A helical minibinder against a bacterial lipoyl-binding domain-containing protein

A phenylalanine on a β-strand, flanked by aliphatic side chains, marks the site that an 80-residue minibinder covers on this bacterial lipoyl-binding domain-containing protein. All structures and binding outcomes here are computed predictions, not measurements.

Target: MNYVALVGEQKRQVELTELEDGKFRVVIDGRELFVDARAVADTTLSLMIDGQVYNIESELDPAGHGENFSIRGEVVNVEVLDLRSMQLRQAKTLTGGVDGPAEIAAPMPGKIVAILVEEGQQVEEGQGLVVVEAMKMENELKSPRAGVVKNLTAQKDATVESGLVLCVIE

Starting binder: SVIEIAGGLAPLIRAVFARNPRAVNLYRRAYERAGDNPDALYYVLSQLLIVIEEAEEETEATRDAKELAREIMRRIQALQ

This is the structural model for those sequences.
Amino acid sequence: MNYVALVGEQKRQVELTELEDGKFRVVIDGRELFVDARAVADTTLSLMIDGQVYNIESELDPAGHGENFSIRGEVVNVEVLDLRSMQLRQAKTLTGGVDGPAEIAAPMPGKIVAILVEEGQQVEEGQGLVVVEAMKMENELKSPRAGVVKNLTAQKDATVESGLVLCVIE
Amino acid sequence: SVIEIAGGLAPLIRAVFARNPRAVNLYRRAYERAGDNPDALYYVLSQLLIVIEEAEEETEATRDAKELAREIMRRIQALQ
């Protein structure tokens, strides 16, 4: 697999190949490394590279921008830039107001596998509306409030992009 | 050097996660710390969904990751 990683503000090209259980070939900006990796605690990895052992303490950045790694007393922030992560983040721009009509939008790219309501149907808070399958998961989109289903454009088996409004609850 | 391996650590964690049920606790800790911060919640969710997508077989770790992802989705939806 190929990635772009931001280490601080520097972009690095990364290729990762698993050779066998826990053993990897890693190419970073054309430099090849062979890594033996084990999880040794909930947030700690042990890496062996060229006979050297590195204990890595890992924490996802609480501000939502990548991961923080503690390596031999230094902390390094790394953000992986891949197309799927960027597509999923675009979903957070899809909201209706609390006091206005509720727009029900696809949170990620996927396929509509079930439609649980009809145009004009009265629904309660928490009632299922549409099921979207993405990345081996089914996601039941639920009404955030009681109301009437409007503008139901969802169609079974249709492919949807992140952010596509599937219906509105008024 | 340390700087040279740092670029590969996030992808390595994803690959180790598929084979080690303890790795899901990294994401659970991050979810617990995210509170009501939508940027943090979406980040944790996005990383979990990529790991689930890359898994070739159903394991206890992938089932735990799917359950956490559903919980995060419910949390995000409740904040809207």

The phenylalanine is target F69, and the binder's first helix lies across it and target F24, while later helices reach surrounding loops. Residues belong to the binder unless assigned to the target. Each mutant is built on the working design, the best so far, and compared with it.

Relative to the starting design, E4W/I13S is predicted to be a better binder. In helix 1, position 4 trades a salt bridge with target R31 for packing against target R31 and L33. S13 leaves target L45, stays against target F69 and hydrogen-bonds to target E67. Either mutation could be responsible, and both enter the working design.

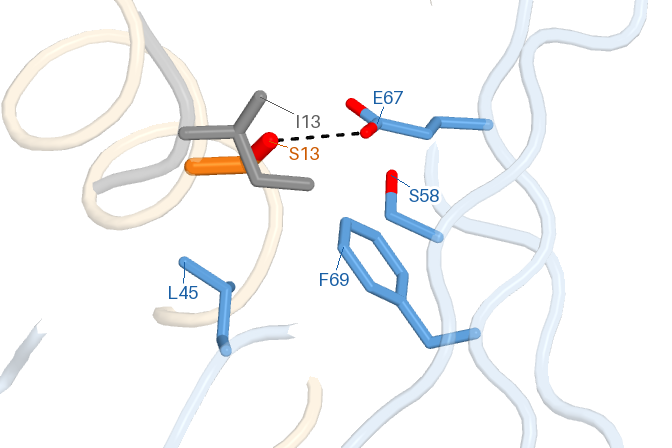
I13S near target L45, E67 and F69, with the old side chain gray, the new one orange and target residues blue. Dashes in these pictures mark polar contacts in a single prediction; the text counts only contacts that most of the models share.

Carrying R14N/S46Y/E56A, the binder forms a far weaker predicted interaction, with no reliable pose. Asparagine cannot replace the salt bridge from R14 to target D82, and tyrosine may crowd the spot where S46 meets target L88. Loop residue E56 only grazed the target.

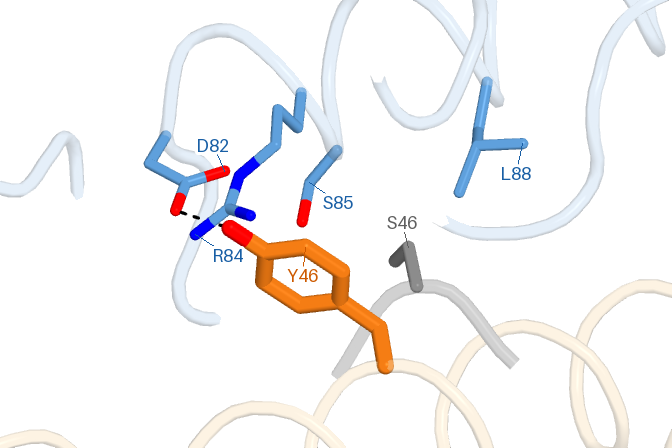
S46Y beside target D82, R84, S85 and L88.

Y31F/Y43E greatly hurts predicted binding and also leaves the pose uncertain. Y31 has no lasting target contact, whereas Y43, in helix 3, rests on target loop residues P62, H65 and G66. Exchanging that ring for a charge is the likelier cause.

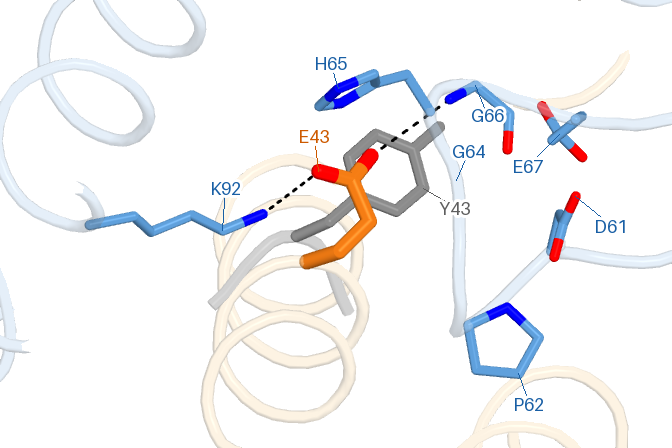
Y43E among target P62, H65, G66 and E67.

For Y43E/V44I, the computed consequence is a loss. E43 forms a salt bridge with target R89 but gives up the hydrogen bond to the backbone of target G66, while position 44 shifts from target P62 to L60. The ion pair seems a poor substitute for tyrosine.

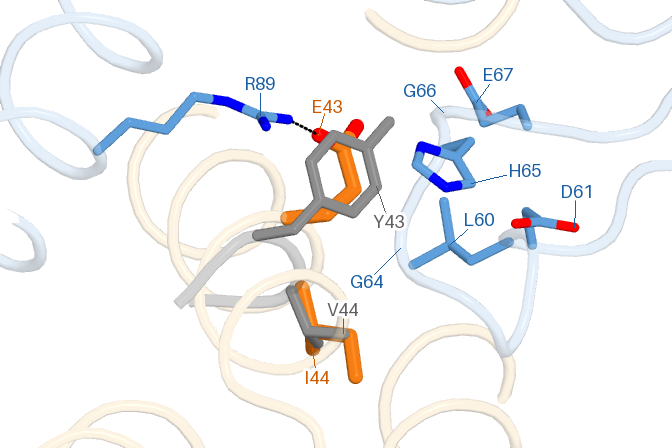
Y43E/V44I near target L60, G66 and R89.

Against the working design, I5L/L9I/R70W makes a poorer predicted binder. L5 loses target L33, although I9 adds target I56 and I71, and W70, in helix 4, spreads over target A134, M135, M137 and N139. The added packing brings no net benefit, and the cause is unclear.

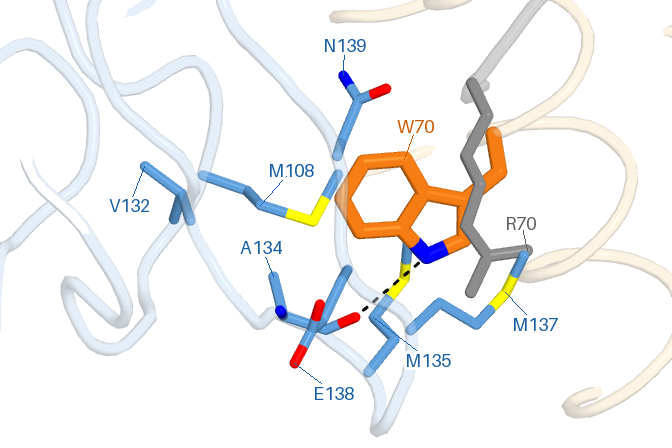
R70W beside target A134, M135, M137 and N139.

With G8L/L9M, the modelled interaction is weaker. L8 meets target V26 and M9 reaches target L47, I56 and I71, but I5 loses target L33 and I49. Extra bulk on this face may displace helix 1 from the strands.

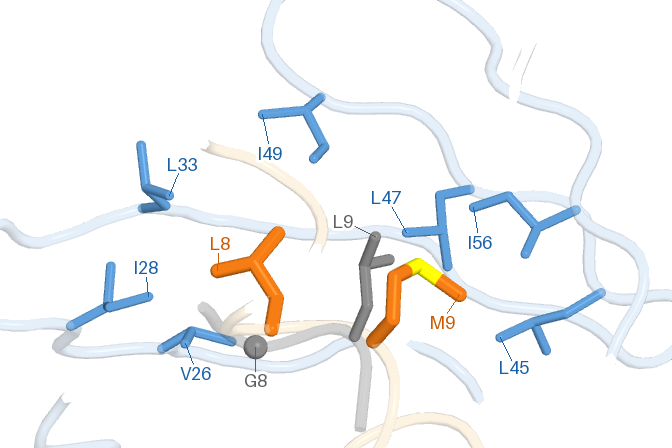
G8L/L9M among target V26, L47, I49 and I56.

I5S/A6G neither helps nor hurts predicted binding appreciably, and is not kept. Position 5 exchanges packing on target L33 and I49 for a backbone hydrogen bond to target R12, while G6, like the alanine, makes little contact. V2 and W4 find new partners, so the helix tip may compensate by resettling.

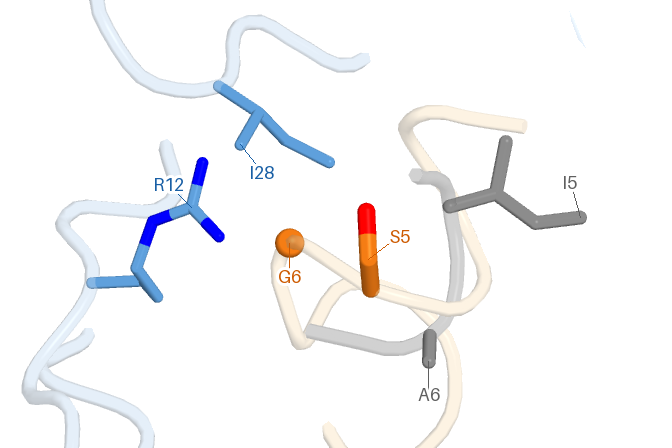
I5S/A6G near target R12 and I28, with the old binder laid onto the new pose.

The predicted result of L12R/Y42F is a large loss, without a dependable pose. L12 occupies a hydrophobic patch of target L16, F24, V26 and L47, where a charge would probably be costly to bury. Y42, which lay against target T93, loses only its hydroxyl.

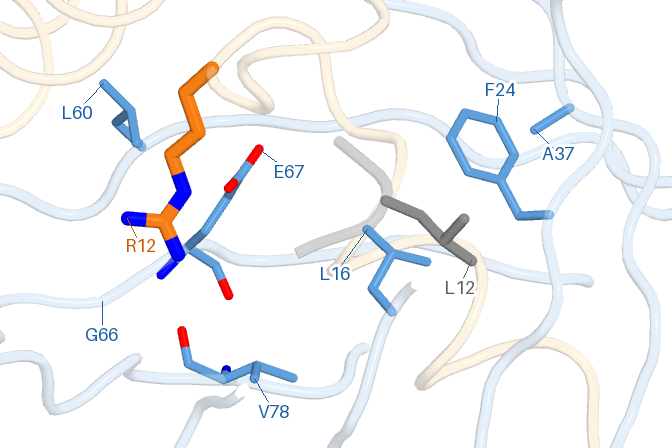
L12R near target L16, F24 and A37, with the mutant laid onto the earlier design's pose.

Compared with the working design, R22K/Y43H/R70Y is expected to bind less well. K22 largely withdraws from target D42. H43 keeps the hydrogen bond to the backbone of target G66 but loses target P62. Y70 covers the same target methionines as tryptophan did, again without an overall gain.

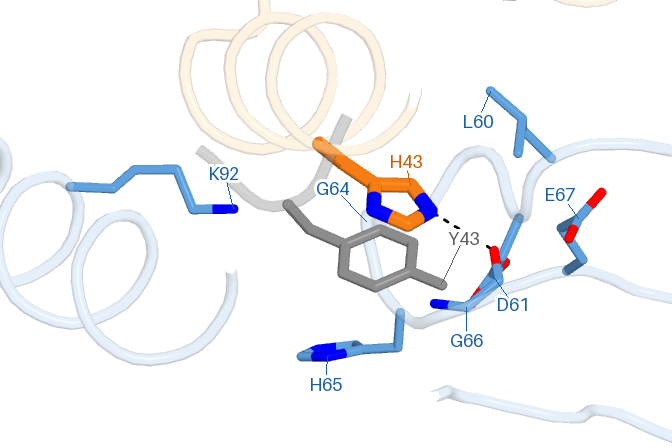
Y43H beside target G64, H65 and G66.

Carrying F17Y/A30W, the binder forms a much stronger predicted interaction. Y17 still packs on target A39, D42 and L45, and now hydrogen-bonds to the backbone of target A41, D42 and T44. In helix 2, W30 extends a broad ring across target L60 and E67. R14 switches its salt bridge from target D82 to E67. The mutations cannot be credited separately, and both are carried forward.

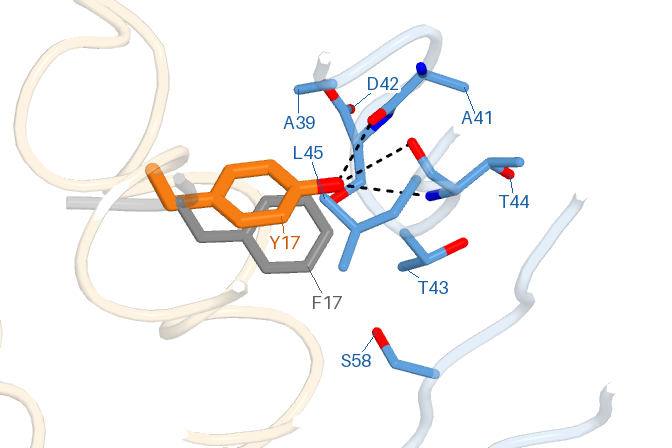
F17Y among target A39, A41, D42, T44 and L45.

L12V/S13Y/R14N hurts modelled binding. V12 retains only target F24 from its hydrophobic patch, and N14 reduces the salt bridge with target E67 to a hydrogen bond. Y13 packs widely, from target T43 to F69, but apparently cannot make up for these losses.

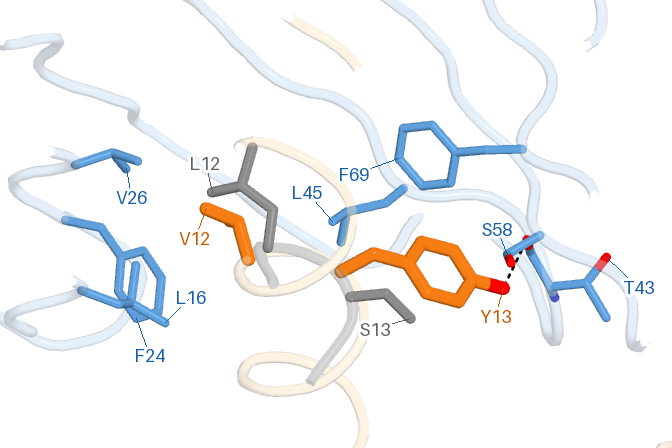
L12V/S13Y near target F24, T43, L45 and F69, with the old binder laid onto the new pose.

For complex formation, A15V/R29F/Y42Q means a predicted loss. V15 meets target F24 just as alanine did. F29 forfeits a salt bridge with target E59, and Q42 loses the tyrosine's hold on target K92. L9 also parts from target F69, so several changes may contribute.

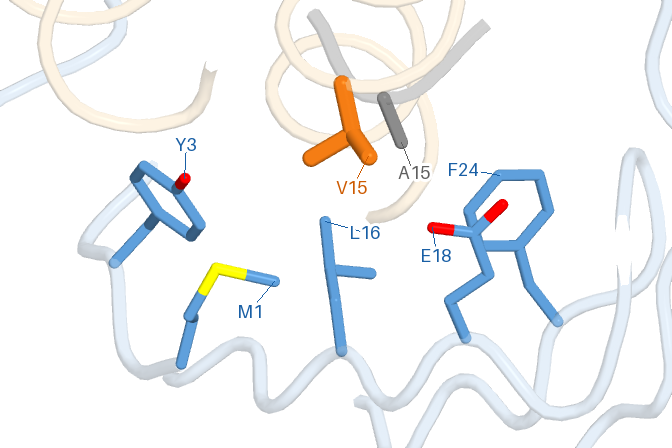
A15V beside target L16, E18 and F24, with the old binder laid onto the new pose.

Relative to the working design, I5L/Y17H/E54L makes a better predicted binder. L5 keeps target L33 and I49, and L54 offers target M1 a nonpolar neighbor in place of a carboxylate. H17 abandons the tyrosine's backbone hydrogen bonds, which thus appear dispensable. Elsewhere, W30 gains a hydrogen bond to target E59 and Y43 reaches target V80. The contacts single out no cause, and all three mutations are kept.

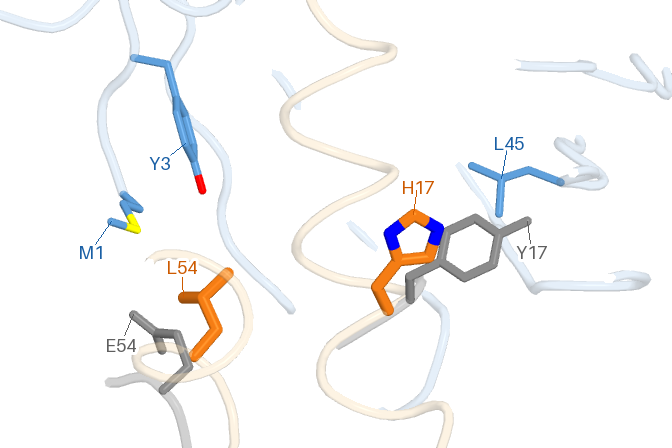
Y17H/E54L near target M1, Y3 and L45, with the old binder laid onto the new pose.

With A10V/L12A/Y42E, the computed interaction is weaker. V10 adds target V78 and V80, but A12 hardly reaches the patch that leucine filled. E42 loses packing on target P107 and hydrogen bonds to target D82 and S162, and its charge would suit that aspartate poorly.

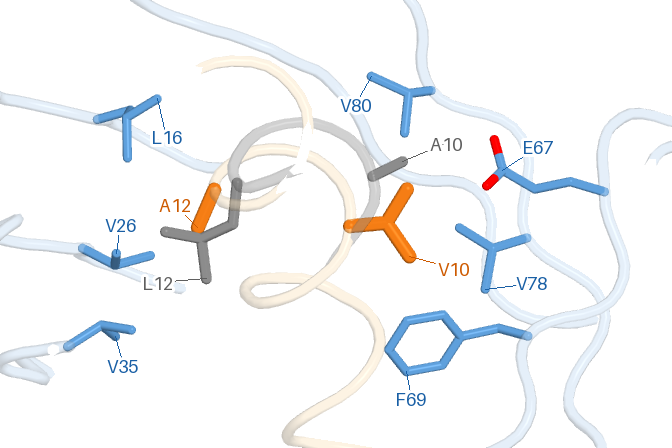
A10V/L12A near target L16, V26, F69, V78 and V80.

Y43H/L45D hurts predicted binding. Y43 spans target G66, E67, E79 and V80, hydrogen-bonding to target E67 and the target V80 backbone, whereas the shorter histidine keeps only target G66. D45 makes no stable contact, and its charge may disturb helix 3.

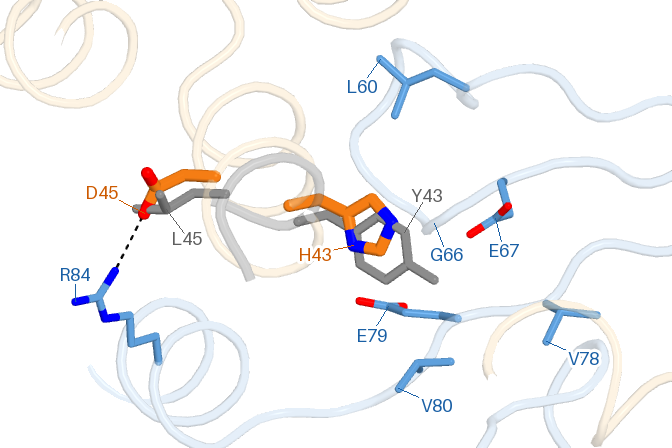
Y43H/L45D near target G66, E67, E79 and V80.

The modelled consequence of L5I/A10W/A69L is a loss. I5 loses target I49, while L69 in helix 4 gains target M108 and M137. W10 lies against target Y3 and V80 instead of target F69, and V16 loses target F24, suggesting that the large ring unseats helix 1.

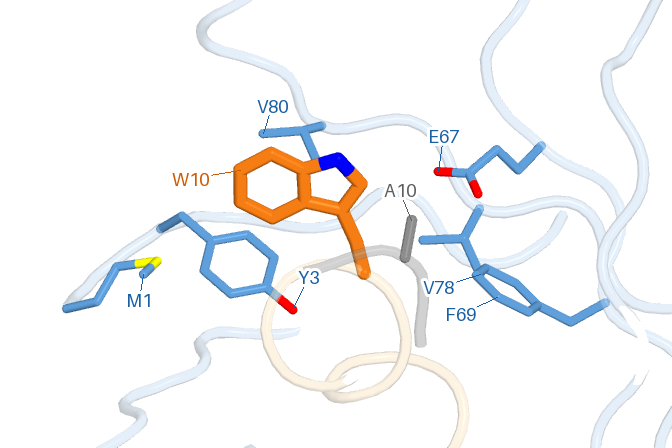
A10W among target Y3, F69 and V80.

The best design overall is therefore the I5L/Y17H/E54L mutant, which differs from the start by E4W/I5L/I13S/F17H/A30W/E54L. It is predicted to bind far better than the starting binder, with a confidently modelled interface.

Final binder: SVIWLAGGLAPLSRAVHARNPRAVNLYRRWYERAGDNPDALYYVLSQLLIVIELAEEETEATRDAKELAREIMRRIQALQ

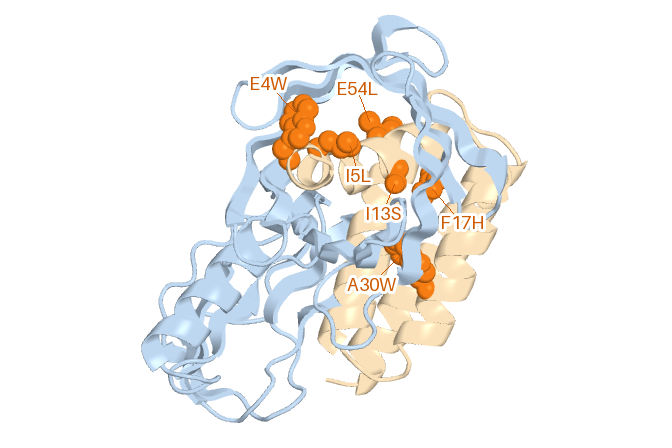
The final complex, with the target pale blue, the binder pale orange and side chains that differ from the start as orange spheres.

The predictions favor a closely fitted, nonpolar face on helix 1: leucine at 12 for the patch around target F24, leucine at 9 and a small alanine at 10 against target F69, and tryptophan at 4 over target R31 and L33. Position 5 is more forgiving. Beyond this helix they favor tryptophan at 30 on target L60 and E67, tyrosine at 43 reaching target E67 and V80, and tyrosine at 42 near target D82. Arginines at 14 and 29 complement target E67 and E59.

The predictions disfavor a charged or smaller residue at 12, added bulk at 8 and 10, and replacement of either helix 3 tyrosine, while aromatic rings at 70 bring no evident reward. Because every mutant combines mutations, these preferences are inferences, best supported at 12, 42 and 43, where different substitutions repeatedly accompany weaker predicted binding.